Engineer: The target is the peroxide-responsive repressor PerR, from Eubacteriales: MAEKRNTKQKQVIYSVIKELKCHPTAQQLHQILMERGYNIGASTVYRVLADAVDDGIIMNVFSFDKNEHFDGNPVPHYHIICTKCGRIFDSHVPYDPEIDERGRLADEDFIISSHNLEYVGICPECQNEQE

The starting design is a 68-residue minibinder: SAQERLERRARQPGMVRVRLKARLRGVEGSETFVLPVSEEGKLYDEVEKAVRELRAKLEAEAAAKAAQ

Predicted starting complex, target first:
């Protein structure tokens, strides 16, 4: 019965992070949950997100200044970081699994297990602000 | 600092950030590299360099752990 409440909170967090396209930080997600009327503590949000990244259920992406963002889509794909605002967007460049294979050395005790790749650019919103 | 230089380089045109995760003899780690992106396909050469740097880091960590 106690595990049922924790499962409910995890399901809410997972549902919301998988819905969002803005790649929020943990603080931003906590604020969104509060605004939607969910009463979930900030420490729970951080813990659930960290565990979800470790378990491969979601993905993390670091913006500039080591600012951690989260993506509810765990399927390997790439991102773009805006150099002016720091927001994170999905890239349309296809994921390239050969990067892992080219990192594999002939010696069998070293394994590249995964990679992430972020391009940098200026998002449409930031491009238009100079007008 | 090294981190400040990495961040400045990451903002340069023609650069991409690549985070590699690896394991060597039970030691796990990751490292972020700022690599040039080229339409000539030079990304793979830069990835191979980054892989060797990460391996050297994990080798040092594995050696330090074994000495404990």
């Amino acid at each position: 019965m106690a595990e049922k409440r924790n499962t409910k909170q995890k399901q809410v967090i997972y549902s919301v992070i998988k819905e969002l396209k803005c790649h929020p930080t943990a603080q931003q997600l906590h604020q969104i949950l509060m605004e939607r009327g969910y009463n979930i503590g900030a420490s729970t949000v951080y813990r659930v997100l960290a565990d979800a990244v470790d378990d491969g259920i979601i993905m993390n992406v670091f913006s500039f200044d080591k600012n951690e963002h989260f993506d509810g889509n765990p399927v390997p794909h790439y991102h773009i970081i805006c150099t002016k605002c720091g927001r994170i967007f999905d890239s349309h460049v296809p994921y390239d699994p050969e990067i892992d294979e080219r990192g594999r050395l002939a010696d069998e005790d070293f394994i590249i297990s995964s990679h992430n790749l972020e391009y940098v650019g200026i998002c449409p919103e930031c491009q238009n602000e100079q007008e | 600092s090294a981190q400040e230089r990495l961040e400045r380089r990451a903002r340069q045109p023609g650069m991409v950030r690549v985070r590699l995760k690896a394991r060597l003899r039970g030691v796990e780690g990751s490292e972020t590299f700022v690599l040039p992106v080229s339409e000539e396909g030079k990304l793979y050469d830069e990835v191979e360099k980054a892989v060797r740097e990460l391996r050297a880091k994990l080798e040092a960590e594995a050696a330090a752990k074994a000495a404990q």

Where do they meet?

Analyst: The structures, and the binding verdicts drawn from them, are all computed rather than measured. The binder's first strand pairs with a target strand running from Ile111 to Glu118. Its second helix lies across the target's Ile99, Gly103 and Phe110, with Asp96, Arg102 and Asp107 supplying charges nearby. Its first helix reaches the target's Phe64.

Engineer: The first round is R17E/R19Y/R52M. On the binder's strand, Arg17 and Arg19 pair with the target's Glu118 and Asn116, and both contact its Phe62. The binder's Arg52, on the second helix, grazes target Leu105. Is the binder expected to become less sticky?

Analyst: Yes, it is predicted to be far less sticky, so the start remains our template, the design each round builds on. No reliable pose emerges. A glutamate beside the target's Glu118 could be repelled, but the three swaps can't be separated.

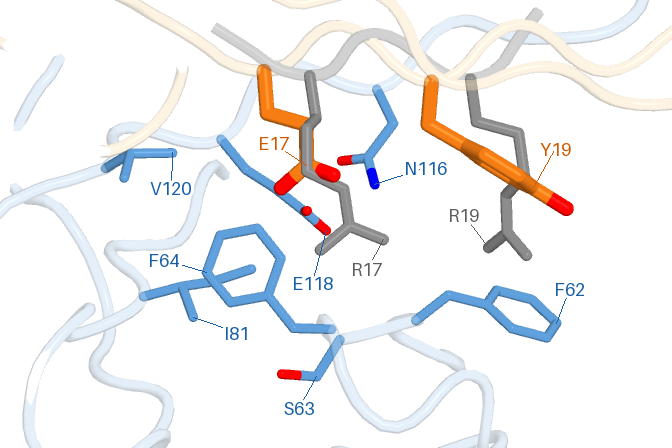
R17E and R19Y near the target's Phe62, Asn116 and Glu118, with old side chains gray, new ones orange and target residues blue. Only one of the repeated predictions is pictured each time, with dashes for its possible hydrogen bonds; a bond that most other predictions lack is treated as absent in the text.

Engineer: In E48I/R55K, both on the second helix, the old Glu48 forms a salt bridge with target Arg102, while the old Arg55 bridges to target Asp107 and rests on Phe110. Which is predicted to bind more strongly, variant or template?

Analyst: The variant is predicted to be stronger and becomes the template. Lys55 keeps both contacts, and Ile48 only brushes the target's Gly103 and Leu105. Strand pairing extends to target Val120, while the first helix loses some contacts. The longer pairing may help, though neither swap can take the credit alone.

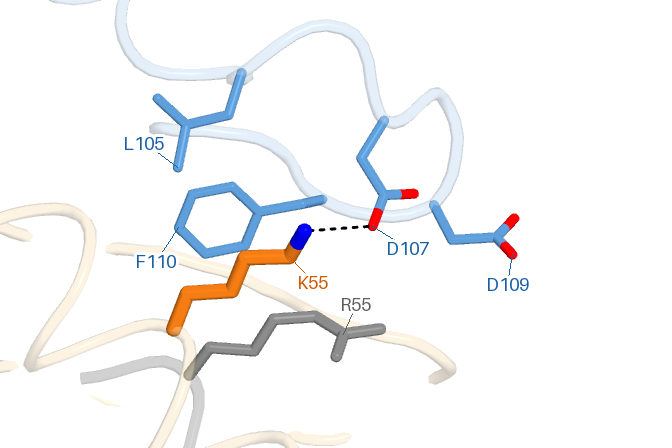
R55K beside the target's Asp107 and Phe110.

Engineer: Rate R11S/K55I. The binder's Arg11, on the first helix, lies against target Phe64 and bridges to Asp65, and its Lys55 holds the bridge to target Asp107.

Analyst: Most likely very harmful to predicted binding. The binder can't be placed with confidence. Removing two positive partners of target aspartates is a plausible cause.

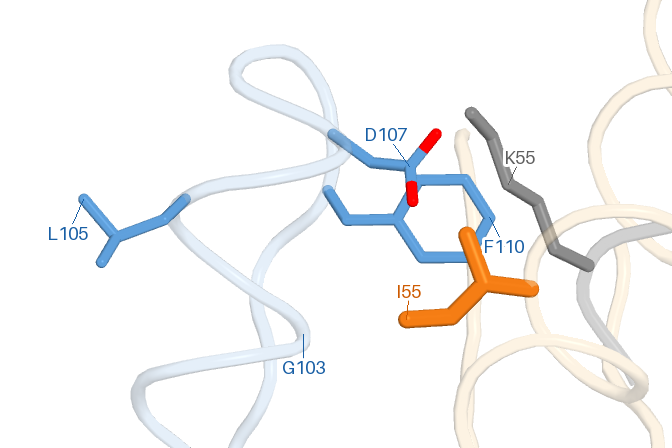
K55I with the target's Leu105, Asp107 and Phe110.

Engineer: Y44E/L58W alters the second helix, where Tyr44 leans on the target's Ile99 and Arg102, and Leu58 just reaches target Phe110. Is this modelled as less sticky?

Analyst: Yes, less sticky in the prediction. Trp58 settles on target Phe110. Glu44 bridges to target Arg102, but loses Ile99 and sits near the negative Asp96. Lost aromatic packing and charge repulsion may outweigh the gains, though the tryptophan could also contribute.

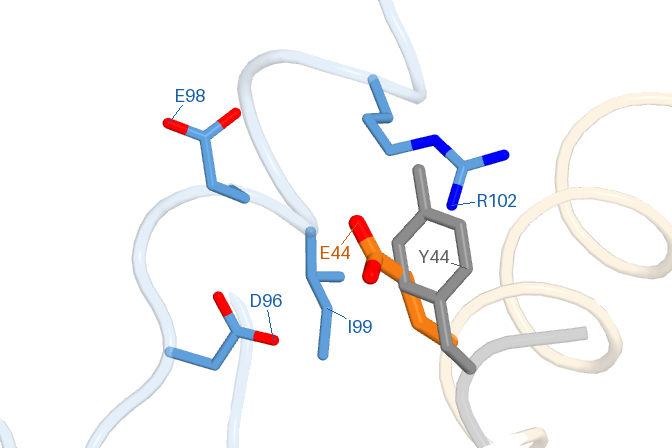
Y44E among the target's Asp96, Ile99 and Arg102.

Engineer: Rank V51A against the template. The binder's Val51, midway along that helix, touches the target's Gly103, Phe110 and Ile112.

Analyst: They look equivalent as modelled, so the template stays. Ala51 keeps the target's Gly103 and Phe110 and trades Ile112 for Leu105. A small nonpolar side chain seems sufficient here.

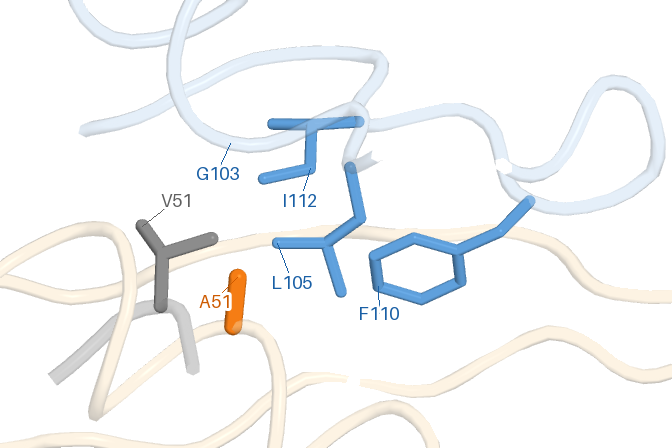
V51A facing the target's Gly103, Leu105, Phe110 and Ile112.

Engineer: How would you rate V18I? The binder's Val18 sits on the strand, against target Leu117.

Analyst: Neutral, most likely, for predicted binding. Ile18 contacts the target's His115 instead, and the binder loses some packing on target Tyr119. The extra carbon appears to rearrange contacts without a net benefit.

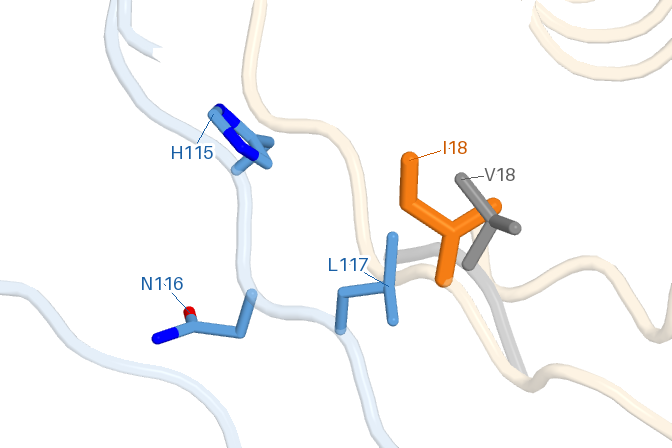
V18I alongside the target's His115, Asn116 and Leu117.

Engineer: Take R17N/A22F/K55V. In this template, Arg17 adds a salt bridge to its backbone bond with target Glu118. The strand's Ala22 nestles against target Phe110 and Ile112, and Lys55 pairs with target Asp107. Does predicted stickiness drop?

Analyst: Yes, it is expected to drop. Asn17 retains only the backbone bond, Phe22 loses target Ile112, and Val55 touches target Glu108 and Phe110 with no charge to offer. The missing salt bridges may explain it, but no swap is isolated.

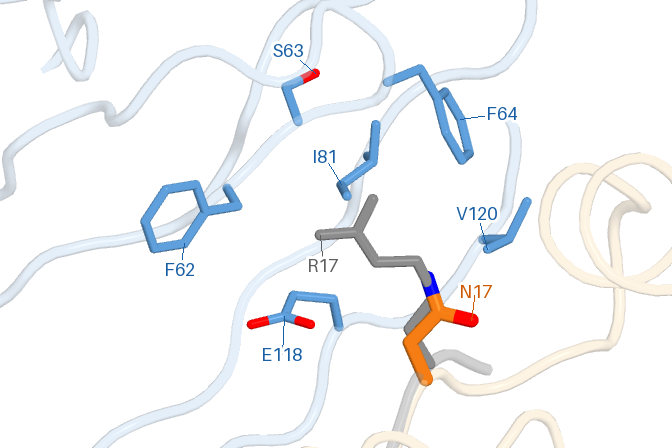
R17N near the target's Phe62 and Glu118.

Engineer: R11P/R17Q/K55L replaces the binder residues that bridge to the target's Asp65, Glu118 and Asp107. Which is computed to be stronger, this or the template?

Analyst: The template, by a wide predicted margin. The variant has no dependable pose. Three positive charges disappear, and proline may also distort the first helix because it lacks a backbone hydrogen to donate.

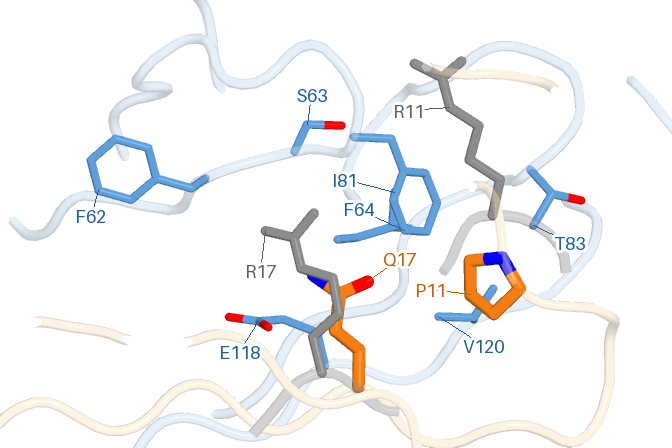
R17Q and R11P with the target's Phe62, Phe64 and Glu118.

Engineer: Rate K55M alone. The lysine lies against the target's Phe110 and makes the salt bridge with its Asp107.

Analyst: Very harmful, according to the prediction. Met55 still touches both residues, but the bridge is gone, along with a few contacts elsewhere. Methionine is roughly lysine's size without the charge, so this suggests that the positive charge itself matters.

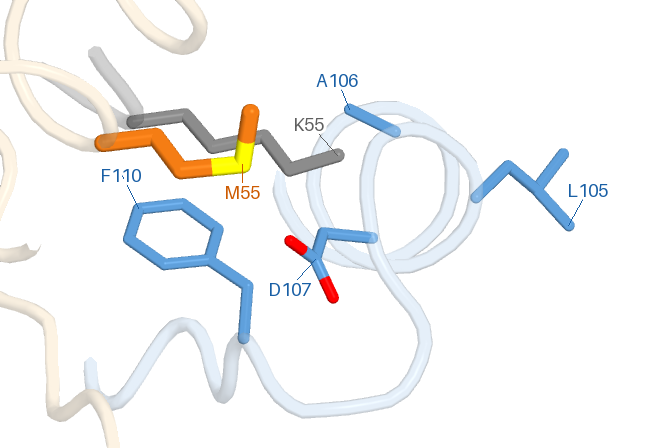
K55M beside the target's Asp107 and Phe110.

Engineer: With V51A/R52K, is the binder expected to be less sticky? Its Val51 meets the target's Gly103, Phe110 and Ile112, and its Arg52 skims target Leu105.

Analyst: No, it is computed to be about equally sticky, and the template stays. Both new residues contact target Leu105, while the pairing with target Val120 is lost. Those changes may offset each other.

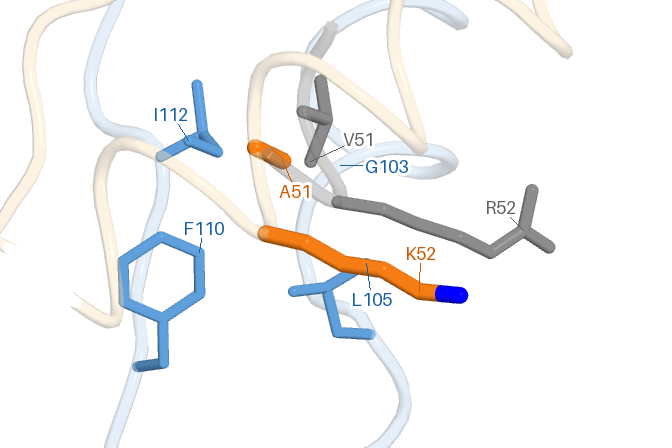
V51A and R52K near the target's Gly103, Leu105 and Phe110.

Engineer: Rank V16I/L20N/A22I, all on the binder's strand. Val16 rests on target Leu117 and Tyr119, Leu20 on target His115, and Ala22 on target Phe110 and Ile112.

Analyst: Neither design leads in the prediction, so nothing carries forward. Ile16 keeps both partners, whereas Asn20 and Ile22 make only glancing contact. New hydrogen bonds from the second helix to the target's Tyr119 and Asp96 might compensate.

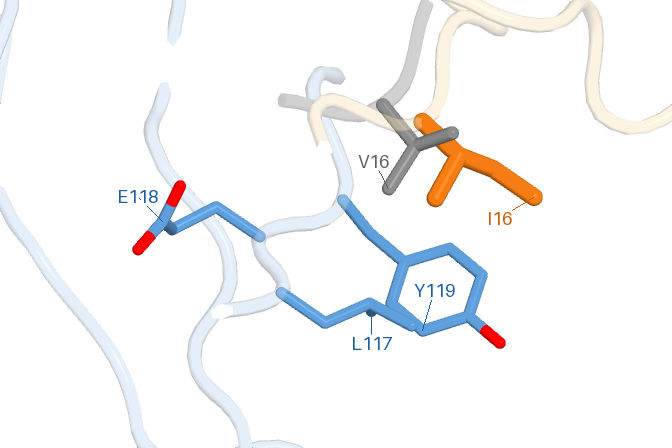
V16I with the target's Leu117, Glu118 and Tyr119.

Engineer: What is your rating of V16I/V18T/V51A? The two strand valines share target Leu117, and the helix valine covers target Gly103, Phe110 and Ile112.

Analyst: Most likely a large loss of predicted binding, with no trustworthy pose to inspect. Thr18 is the natural suspect, since the other swaps appear in neutral variants and threonine puts a hydroxyl into a hydrophobic contact. The combination could also be responsible.

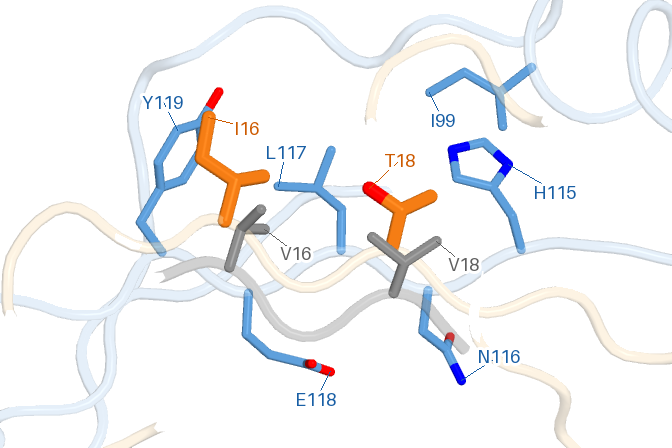
V16I and V18T near the target's Ile99, Leu117 and Tyr119.

Engineer: Is V18T/I48E/V51A predicted to make it less sticky? The binder's Val18 and Val51 again touch the target's Leu117 and Gly103 patches, while its Ile48 lightly meets target Gly103 and Leu105.

Analyst: Yes, far less sticky as modelled. Thr18 scarcely reaches target Leu117, Ala51 keeps only target Phe110, and Glu48 finds no lasting partner, so its original salt bridge doesn't return. This fits a need for a nonpolar residue at binder position 18, without proving it.

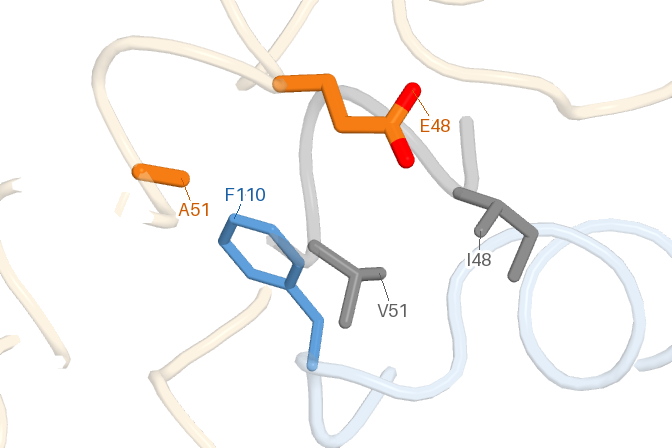
V51A and I48E with the target's Phe110, the old binder laid onto the new pose.

Engineer: Rank R23E against the template. The binder's Arg23 makes a backbone hydrogen bond with target Ile111.

Analyst: Their predicted binding is about equal, and the template holds. Glu23 makes the same bond. Reversing the charge probably matters little because this contact runs through the main chain.

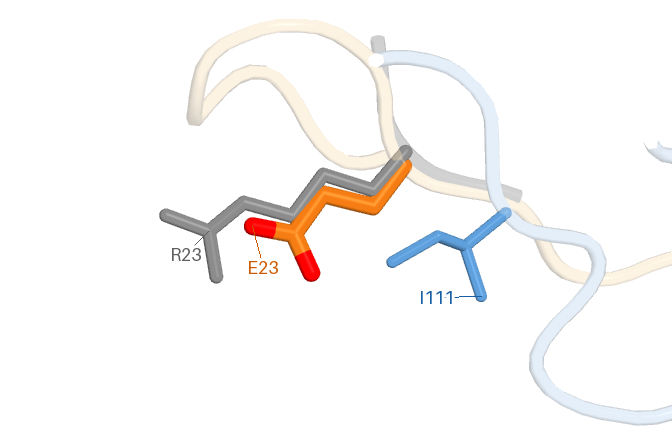
R23E opposite the target's Ile111.

Engineer: Rate V16I by itself. The valine lies against the target's Leu117 and Tyr119.

Analyst: Beneficial, most likely, on the predictions, and it joins the template. Ile16 has the same partners and may fill the space between them better. The binder's Glu40 also gains a hydrogen bond to target Tyr119, and its Leu43 reaches target Ile99. The accompanying swaps may mask this benefit in the earlier rounds.

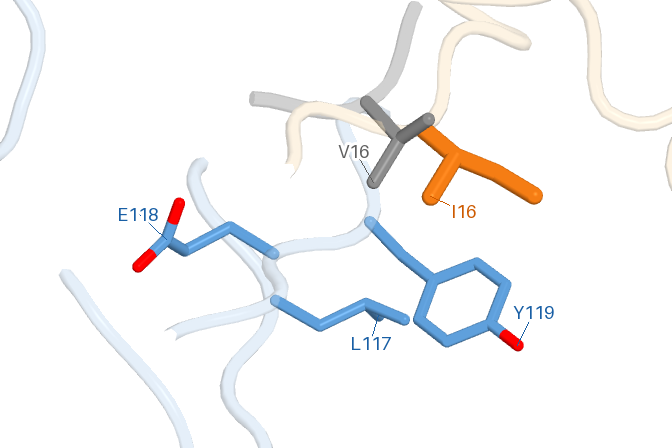
V16I against the target's Leu117 and Tyr119.

Engineer: E40A/D45E is on the second helix, where Glu40 has that bond to target Tyr119 and Asp45 has no regular partner. Is the binder computed to be less sticky?

Analyst: No, about equally sticky in the prediction, so the template is unchanged. Neither new residue holds a contact with the target. That hydrogen bond therefore looks dispensable, and is unlikely to explain the gain from Ile16.

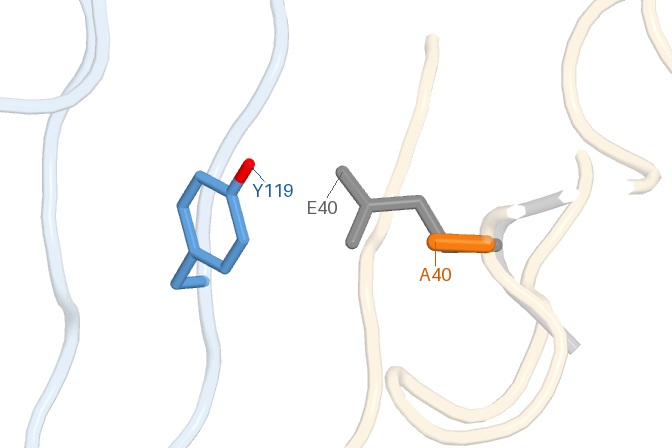
E40A near the target's Tyr119.

Engineer: Which has the stronger predicted binding, Y44E/V51W or the template? The binder's Tyr44 now hydrogen-bonds to target Asp96 and touches Glu98, Ile99 and Arg102. Its Val51 meets target Gly103, Leu105 and Phe110.

Analyst: The template is modelled as stronger. Glu44 keeps only target Arg102, through a salt bridge and packing. Trp51 spreads from target Ile99 to Ile112, but contacts around target Val120 and Ile122 are lost. The bulky ring may shift the binder, although Y44E also appears in another variant predicted to be weaker.

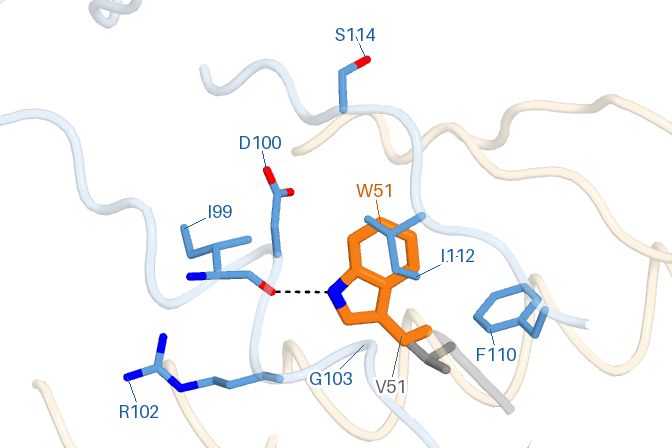
V51W among the target's Ile99, Gly103, Phe110 and Ile112.

Engineer: Rate K21A/E59D. The binder's Lys21 bonds through its backbone to target Ser113 and Ser114. Its Glu59, on the second helix, sits near the like charge of target Asp107.

Analyst: Very harmful in the computed ranking. Yet Ala21 preserves the strand pairing, and Asp59 has no lasting target contact. A further hydrogen bond to target Ser113 goes, as do a bridge to target Asp109 and contacts with Tyr119, but the contacts don't clearly explain so large a drop.

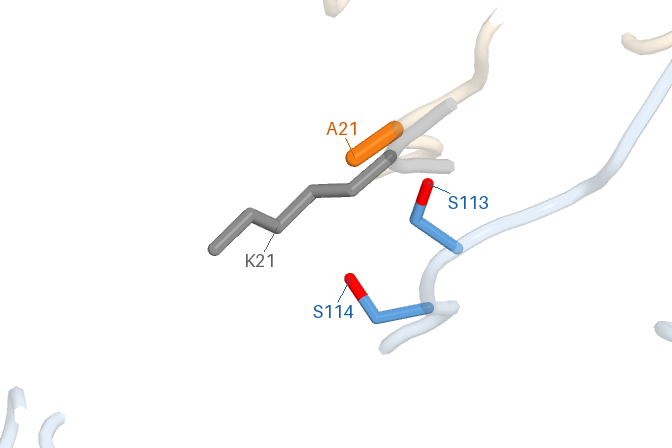
K21A opposite the target's Ser113 and Ser114.

Engineer: With V18I/R19K/V51A, is the binder expected to become less sticky? Its Val18 touches target Leu117, its Arg19 pairs with the backbone of target Asn116, and its Val51 covers target Gly103, Leu105 and Phe110.

Analyst: No, it is predicted to be stickier and becomes the template. Ile18 and Lys19 keep those contacts. Ala51 gives up target Phe110, which the binder's Leu54 picks up, and the binder's Arg11 regains its bridge to target Asp65. V18I and V51A are each neutral on the earlier template with Val16, so the gain may come from Lys19, from the combination, or from having Ile16 present.

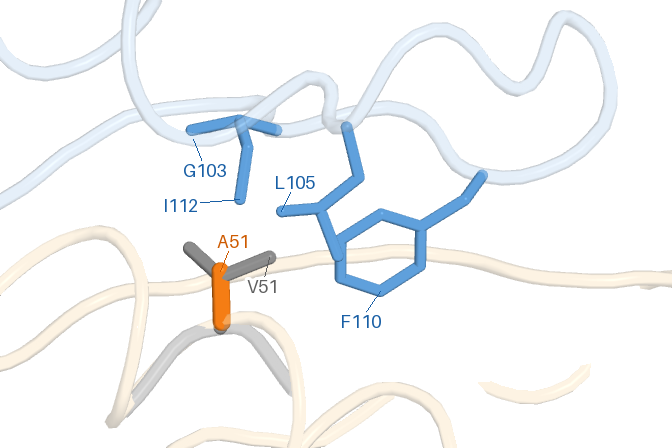
V51A with the target's Gly103, Leu105 and Phe110.

Engineer: Which design is best overall?

Analyst: That one, carrying V16I/V18I/R19K/E48I/V51A/R55K. Its predicted binding is far better than the start's, and its interface is modelled with confidence.

Its sequence is: SAQERLERRARQPGMIRIKLKARLRGVEGSETFVLPVSEEGKLYDEVIKAARELKAKLEAEAAAKAAQ

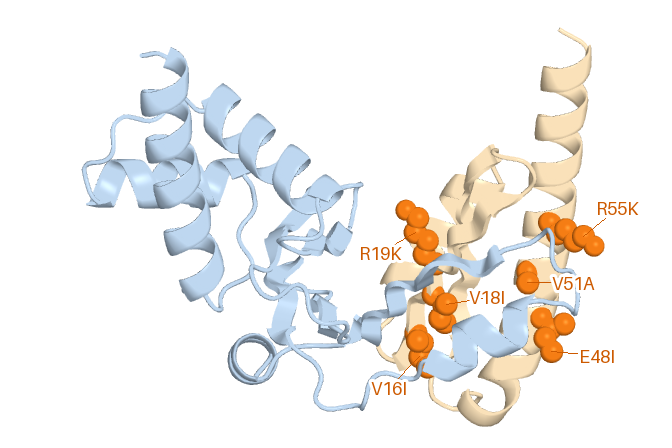
The whole final complex, with the target pale blue, the binder pale orange and side chains that differ from the start as orange spheres.

Engineer: So what does this target want from a binder?

Analyst: The predictions favor a binder strand, positions 14 to 23, paired along the target's Ile111 to Val120. They favor branched hydrophobic residues at binder positions 16 and 18, against target Leu117, with isoleucine ahead of valine at 16. The best design also keeps Arg11 and Arg17 opposite the target's Asp65 and Glu118, as well as its own Lys21, though the evidence for these comes from combined swaps.

On the second helix, the clearest preference is a positive side chain at 55, facing target Asp107. The predictions also lean toward tyrosine at 44, near target Asp96 and Arg102, and a small nonpolar residue at 51, over target Gly103. Binder positions 23, 40 and 45 tolerate the swaps tried.

Above all, the predictions argue against an uncharged residue at 55. With less certainty, they also disfavor threonine at 18, glutamate at 44, tryptophan at 51, and stripping the positive charges from 11, 17 or 21.